Client: The target is a Receptor L-domain domain-containing protein from Emiliania huxleyi: MQVRGNTNLASLAMPNLSDLYGYIDVHNNAKLASLTMNNLFLVDGGIISVLDNPNLASLTMPSLGGGSWWNIIVDPKPATCNVGLYTC

The starting antibody Fv, with heavy (HC) and light (LC) chains each numbered sequentially, is: VH: EVQLQESGTELVKPGASVKISCKASGYTVTGSSTHWVKQRPEQGLEWIGYINLLFGFSKYNEKFKVKATLTADQSSSTAYMQLNSLTSEDSAVYFCKREGYTRGGQEYWGQGTTLTVSS VL: DIELTQSPSSLSASLGGKVTITCKASQDIYDHVGWYQHKPGKGPRLLIHYGSKLAPGIPSRFRGSGSGRDYSFSISNLEGGDIATYYCLQHLEGITFGGGTKLEIK

This is the structural model for those sequences.
Amino acid sequence: MQVRGNTNLASLAMPNLSDLYGYIDVHNNAKLASLTMNNLFLVDGGIISVLDNPNLASLTMPSLGGGSWWNIIVDPKPATCNVGLYTC
Amino acid sequence: EVQLQESGTELVKPGASVKISCKASGYTVTGSSTHWVKQRPEQGLEWIGYINLLFGFSKYNEKFKVKATLTADQSSSTAYMQLNSLTSEDSAVYFCKREGYTRGGQEYWGQGTTLTVSS
Amino acid sequence: DIELTQSPSSLSASLGGKVTITCKASQDIYDHVGWYQHKPGKGPRLLIHYGSKLAPGIPSRFRGSGSGRDYSFSISNLEGGDIATYYCLQHLEGITFGGGTKLEIK
């Protein structure tokens, strides 16, 4: 899943997504303030990348728990960063 | 069929550098990372770090942060590990590993690259 | 840093027998444990992932269990092909291997 270079996207929520085969890439979204995936458990491809979203205030993926050799990268780190058992 | 092909066995002198490659063929999982693992008989297995071929990000085990430099070429589906300032402690077998579908427990490993550092 | 203490460091067992290996983490790891078989000249082979789930193609005589900090791995009905070194691994924060267990079968 890629969400890149959106100048007007203010929020992204995918409340029903639980399993994603591939990776998550949320990069360079100028107005993105909130990113929420409350049921996301598995990202099968080993990386979640949330980079260069200058106005991101909230990242919420509280149910993350799937995968064996995977990582999450968030920079800049939003004030609210809930990634379940993992570390922003 | 998915295969990870590593560069061949290396015999090098102390103080030199070496660059080990790991090329994937038949691989279909986009955006996964290549991990590197060091194996020595007395010390077992140690994780070195990973590099993501799509984004170029890397993360290192702190023990290896100075010793190893990870790079990648996505167009050739190849990850590289450079080991610097070689000593006898760097003599080991080095494996690369890429992820498949983790809910199914699928993994792909290279055959290993044997590095011997001798004076 | 999450440390794994794997016990024992070596085992000797008979064909058809059973062995149990333990792995204790320095903090709760919430089933983020893998168990690997390693034979000389080959890459490590994943046997059990996520605490108790069999990897593709692995027979059910391999079993993982545990929770929190305390995890166990067993091999029942031992075969000659099981001669190897076995490692636990945590994948909650970075990657850490246990010290390994060398299995010999007489």

Consultant: All structures and binding changes here come from computer predictions, not laboratory measurements.

Client: What does HC Y50V + LC E93N do?

Consultant: The pair is expected to help, and becomes the baseline. In CDR-H2, HC Tyr50 hydrogen-bonds to and rests against target Asn71, which the smaller valine only grazes. LC position 93, in CDR-L3, brushes target Thr87 before and after. That hydrogen bond appears dispensable, but neither swap can be credited alone.

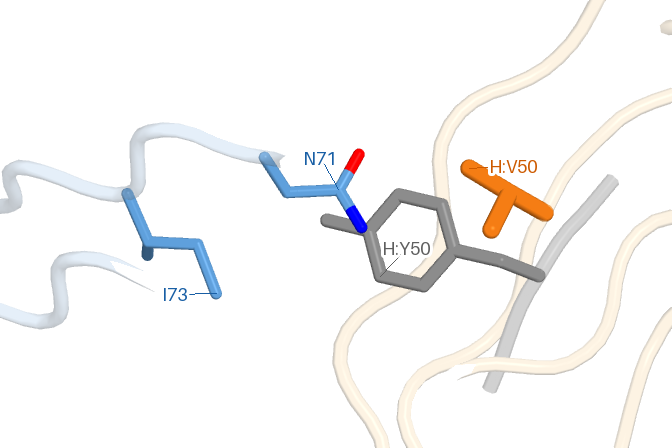
HC Y50V near target Asn71 and Ile73, with the old side chain gray, the new one orange and target residues blue. These views use one predicted model apiece and draw its polar contacts as dashes; the text follows the consensus of the predictions, so the two can differ.

Client: How about HC R103K, in CDR-H3?

Consultant: Predicted affinity falls, so arginine stays. HC Arg103 lies against target Tyr21, whereas lysine finds no lasting partner. The pose shifts, trading a hydrogen bond to target Gly65 for others to Trp69 and Asp44. Arginine's flat guanidinium group may suit the aromatic ring better.

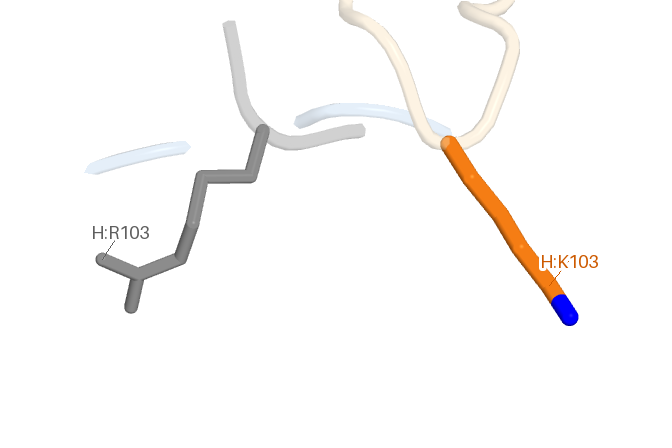
HC R103K, with the old binder laid onto the new pose and no target residue near enough to draw.

Client: And HC R103N + LC N93S?

Consultant: The calculation strongly disfavors this mutant. HC Asn103 makes a backbone hydrogen bond to target Asp44 but gives up Tyr21, while LC Ser93 loses a faint contact with target Thr87. Lost aromatic packing may matter, though the two effects cannot be separated.

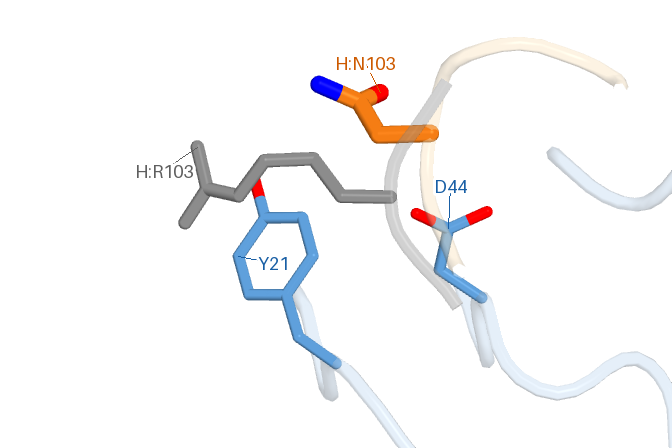
HC R103N with target Tyr21 and Asp44.

Client: What happens with HC F57Y, in CDR-H2?

Consultant: Predicted affinity rises, and the swap joins the baseline. HC Phe57 contacts target Ile73, while tyrosine covers both Leu51 and Ile73. HC Thr30 also gains contact with target Tyr23. Fuller coverage of those hydrophobic strand residues is a plausible reason, as the added hydroxyl shows no hydrogen bond to the target.

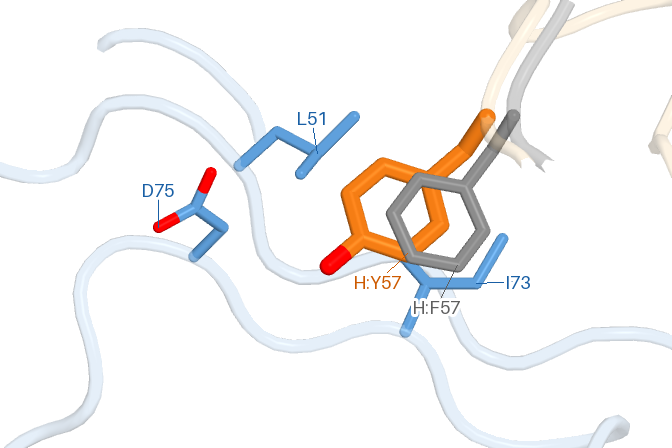
HC F57Y beside target Leu51, Ile73 and Asp75.

Client: In the same loop, what about HC L54F?

Consultant: It is expected to hurt badly. HC Leu54 sits against target Tyr23, but phenylalanine merely skims target Gln2, Arg4 and Asp25. The larger, rigid ring apparently cannot reproduce leucine's fit and ends up beside polar side chains.

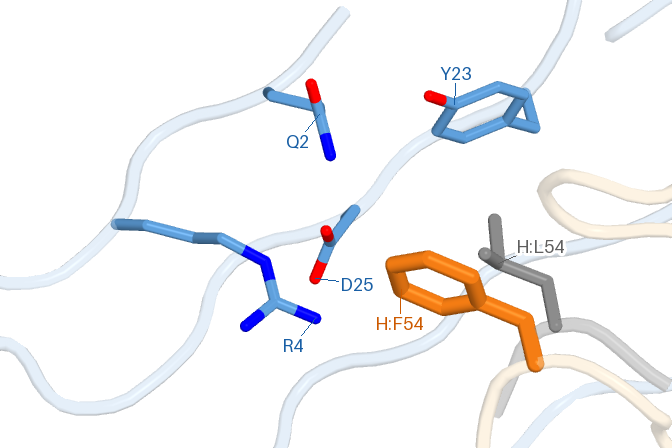
HC L54F with target Gln2, Arg4, Tyr23 and Asp25.

Client: How does HC G104P, in CDR-H3, fare?

Consultant: Predicted affinity drops sharply. Neither residue holds a contact with the target, but neighboring HC Arg103 loses its backbone hydrogen bond to target Asp44, and HC Thr30 leaves target Tyr23. Proline's constrained backbone may distort the loop.

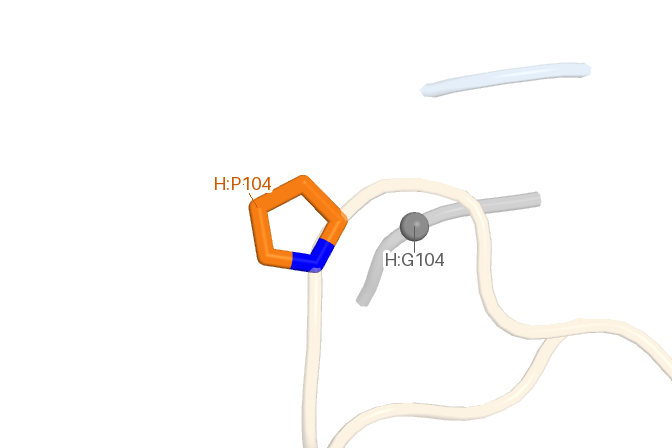
HC G104P, with no target residue close enough to show.

Client: What about LC N93D?

Consultant: It is predicted to be highly deleterious. LC Asn93 lightly touches target Trp69 and Thr87; aspartate keeps only the latter, while HC Glu99 gains contact with target Gly45. These small changes don't explain the result. Negative charge may be unwelcome here, which would fit the earlier gain when LC Glu93 is replaced.

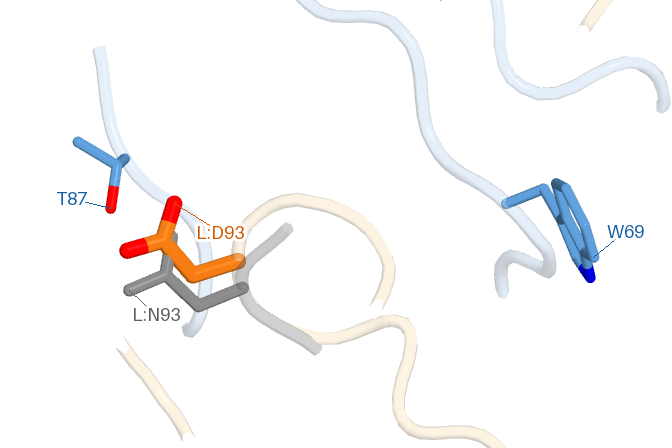
LC N93D near target Trp69 and Thr87.

Client: What does HC R103K do on the present baseline?

Consultant: Here predicted affinity falls steeply. HC Arg103 now both hydrogen-bonds to and leans on target Tyr21, with its backbone bonded to target Asp44. Lysine retains none of this, and HC Thr30 parts from target Tyr23. Positive charge alone seems insufficient.

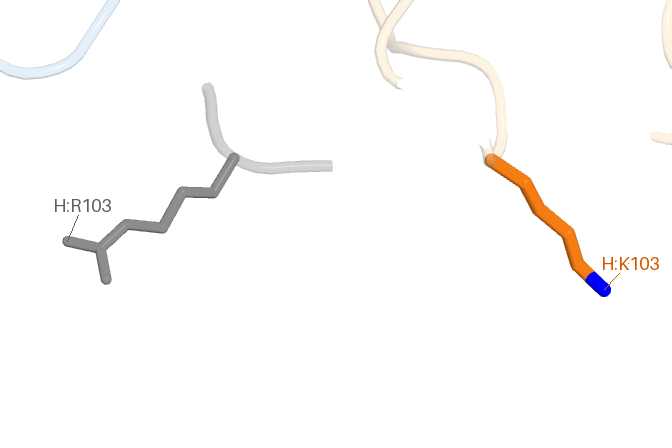
HC R103K, with the old binder superimposed on the new pose and no target residue within drawing range.

Client: And HC F55R, in CDR-H2?

Consultant: This is heavily disfavored by the calculation. HC Phe55 spans target Tyr23, Asp25, Ile47 and Ser49, a strand surface that probably suits a broad ring better than a flexible, charged chain. The mutant cannot be placed reliably, so arginine's contacts are unknown.

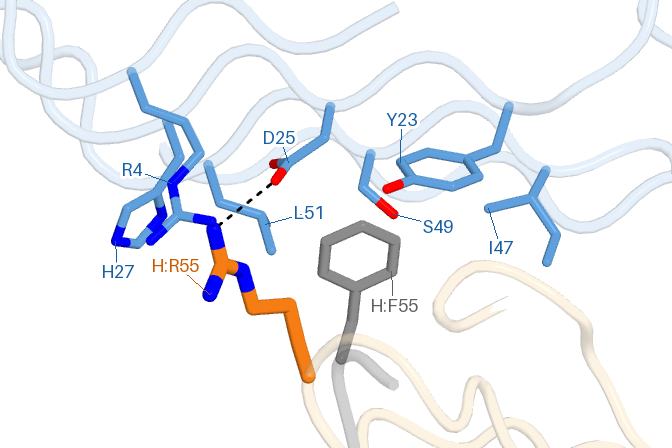
HC F55R with target residues including Tyr23, Asp25, Ile47 and Ser49.

Client: What comes of LC G94W, in CDR-L3?

Consultant: It is expected to hurt considerably. LC Gly94 just grazes target Trp69, while tryptophan settles against target Asn71. HC His35 gains a hydrogen bond to the target's Trp69 backbone, and LC His32 meets target Gly65. Added contacts don't explain the loss; perhaps the loop needs glycine's smallness or flexibility.

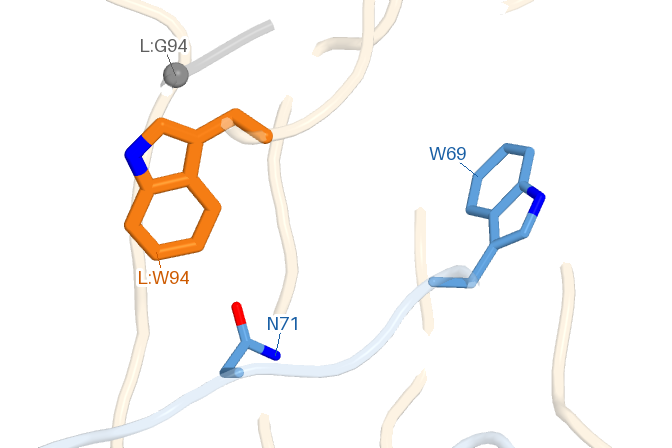
LC G94W beside target Trp69 and Asn71.

Client: How about HC G104R?

Consultant: It is predicted to be beneficial and enters the baseline. Like glycine, arginine has no stable target contact here, though HC Val50 now meets target Trp70. The effect may be indirect, through loop shape or long-range attraction to acidic target residues. Proline's penalty therefore probably reflects its backbone constraints more than a need for glycine.

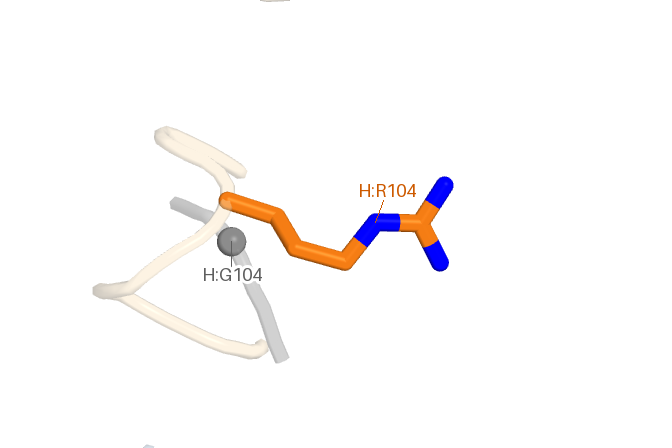
HC G104R, with no target residue near enough to appear.

Client: What about HC G31E + HC E99R?

Consultant: Predicted affinity falls a long way. In CDR-H3, HC Glu99 hydrogen-bonds to and lies against target Trp70; arginine only brushes it, Asp44 and Gly45. In CDR-H1, HC Gly31 skims target Gly45, Gly46 and Ile47, and glutamate just Ile47. HC Val29, Thr30 and Val50 also lose their packing. A loosened hold on target Trp70 is a likely contributor, but either swap could be responsible.

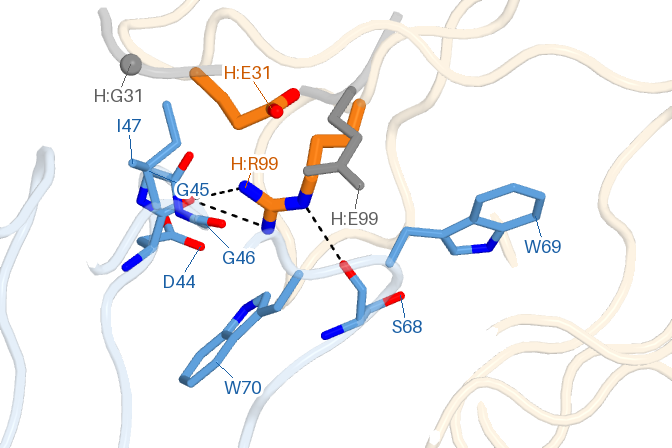
HC G31E + HC E99R with target residues including Asp44, Gly45, Ile47 and Trp70.

Client: And HC G31E + LC L92P?

Consultant: The calculation strongly disfavors the pair. In the baseline, HC Gly31 lies near target Gly45 through Ile47, and LC Leu92, in CDR-L3, covers target Leu85 and Tyr86. No trustworthy arrangement emerges for the mutant, so contacts cannot apportion the blame.

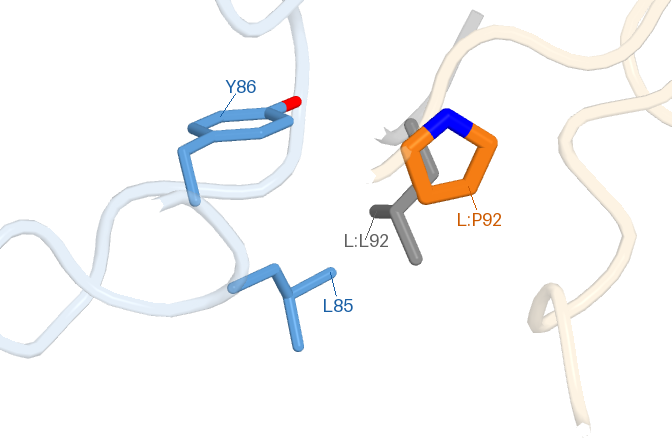
LC L92P with target Leu85 and Tyr86, the mutant laid onto the earlier design's pose.

Client: What does LC H91F do, in CDR-L3?

Consultant: It is predicted to be very deleterious. LC His91 hydrogen-bonds to target Ser68 and rests on Trp70. Phenylalanine cannot make that bond and contacts target Trp69 in a shifted pose. HC His35 switches from target Trp70 to Trp69, joined by HC Val37 and Lys97, as in the starting design, while HC Lys59 releases it. Histidine's polar ring may help set which tryptophan sits between the chains.

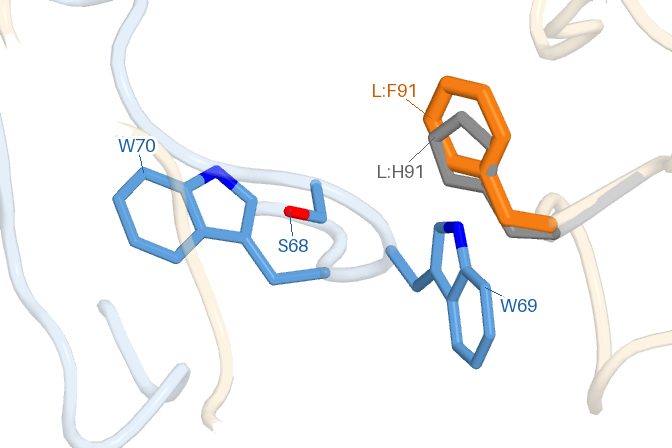
LC H91F with target Ser68, Trp69 and Trp70, the old binder laid onto the new pose.

Client: How does LC L92P fare alone?

Consultant: Predicted affinity plunges, even without HC G31E. Proline keeps target Tyr86 but loses Leu85, and the pose shifts, again moving HC His35 from target Trp70 to Trp69. Shorter hydrophobic reach and a constrained backbone could both contribute.

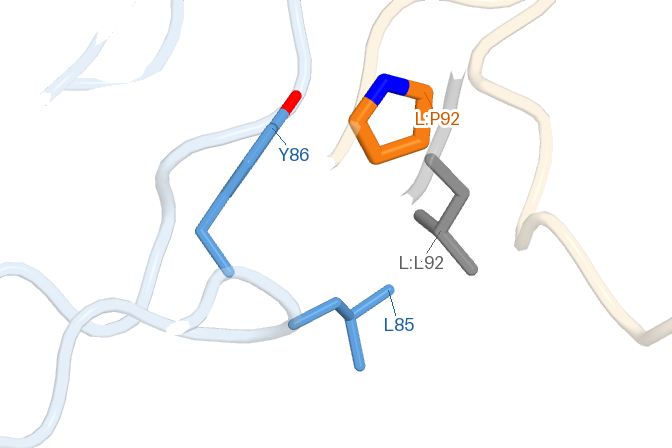
LC L92P beside target Leu85 and Tyr86.

Client: What about HC E99R + LC H91F?

Consultant: Together they are expected to hurt greatly. In a shifted pose, HC Arg99 hydrogen-bonds to the backbone of target Ser68, and LC Phe91 lies against that serine. Both positions lose target Trp70, as does HC His35. The new contacts apparently cannot replace those around the tryptophan, though the share due to HC E99R remains unknown.

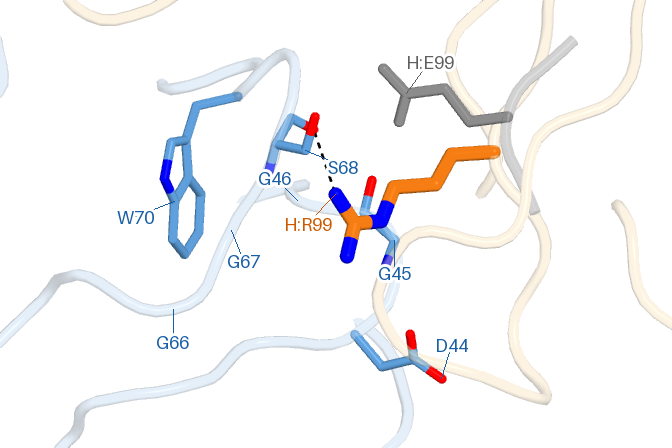
HC E99R with target residues including Asp44, Ser68 and Trp70.

Client: And HC K59E, in CDR-H2?

Consultant: This swap is strongly disfavored by the calculation. HC Lys59 hydrogen-bonds to the backbones of target Trp69 and Ile72 and runs alongside Trp69 and Trp70. Glutamate holds no contact, and the pose shifts, with HC His35 again trading target Trp70 for Trp69. Lysine can donate hydrogen bonds to backbone carbonyls, whereas the shorter, negative glutamate cannot, which may explain the loss.

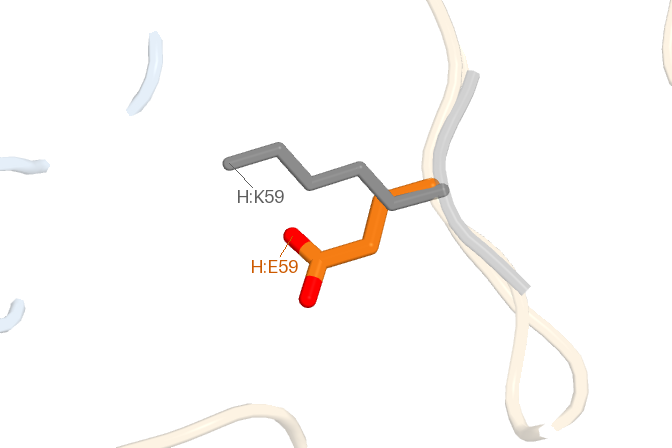
HC K59E, with the old binder laid onto the new pose and no target residue close enough to draw.

Client: Which design comes out best overall?

Consultant: The baseline carrying HC Y50V + HC F57Y + HC G104R + LC E93N, with a confidently modelled interface and predicted binding far better than the start: VH: EVQLQESGTELVKPGASVKISCKASGYTVTGSSTHWVKQRPEQGLEWIGVINLLFGYSKYNEKFKVKATLTADQSSSTAYMQLNSLTSEDSAVYFCKREGYTRRGQEYWGQGTTLTVSS VL: DIELTQSPSSLSASLGGKVTITCKASQDIYDHVGWYQHKPGKGPRLLIHYGSKLAPGIPSRFRGSGSGRDYSFSISNLEGGDIATYYCLQHLNGITFGGGTKLEIK

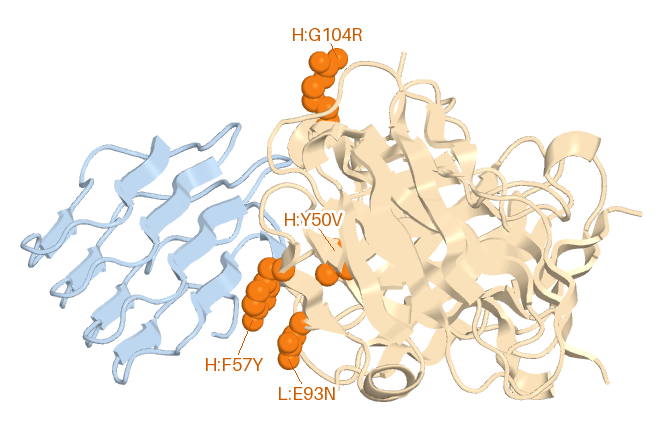
The whole final complex, with the target pale blue, the binder pale orange and side chains that differ from the start as orange spheres.

Client: What does this target want from a binder?

Consultant: The predictions favor enclosing target Trp70 with HC His35, Val50, Lys59 and Glu99 and LC His91 and Ile95. Hydrogen-bonding side chains appear important there, particularly HC Lys59 and LC His91, and possibly HC Glu99.

Across the target's strands, they favor hydrophobic shapes that fit: HC Leu54 on Tyr23, HC Phe55 over Tyr23 and Ile47, and HC Tyr57 on Leu51 and Ile73. Leucine is also preferred at LC 92, covering target Leu85 and Tyr86.

In CDR-H3, they favor arginine at both HC 103 and 104. In the final model, HC Arg103 forms a salt bridge with target Asp19, contacts Leu42 and bonds through its backbone to Asp44, while HC Arg104 seems to act indirectly.

The predictions argue against proline at HC 104 or LC 92, bulky rings at HC 54 or LC 94, acidic residues at HC 59 or LC 93, and arginine at HC 55. Even similar-looking replacements, such as lysine at HC 103 or phenylalanine at LC 91, are expected to cost affinity.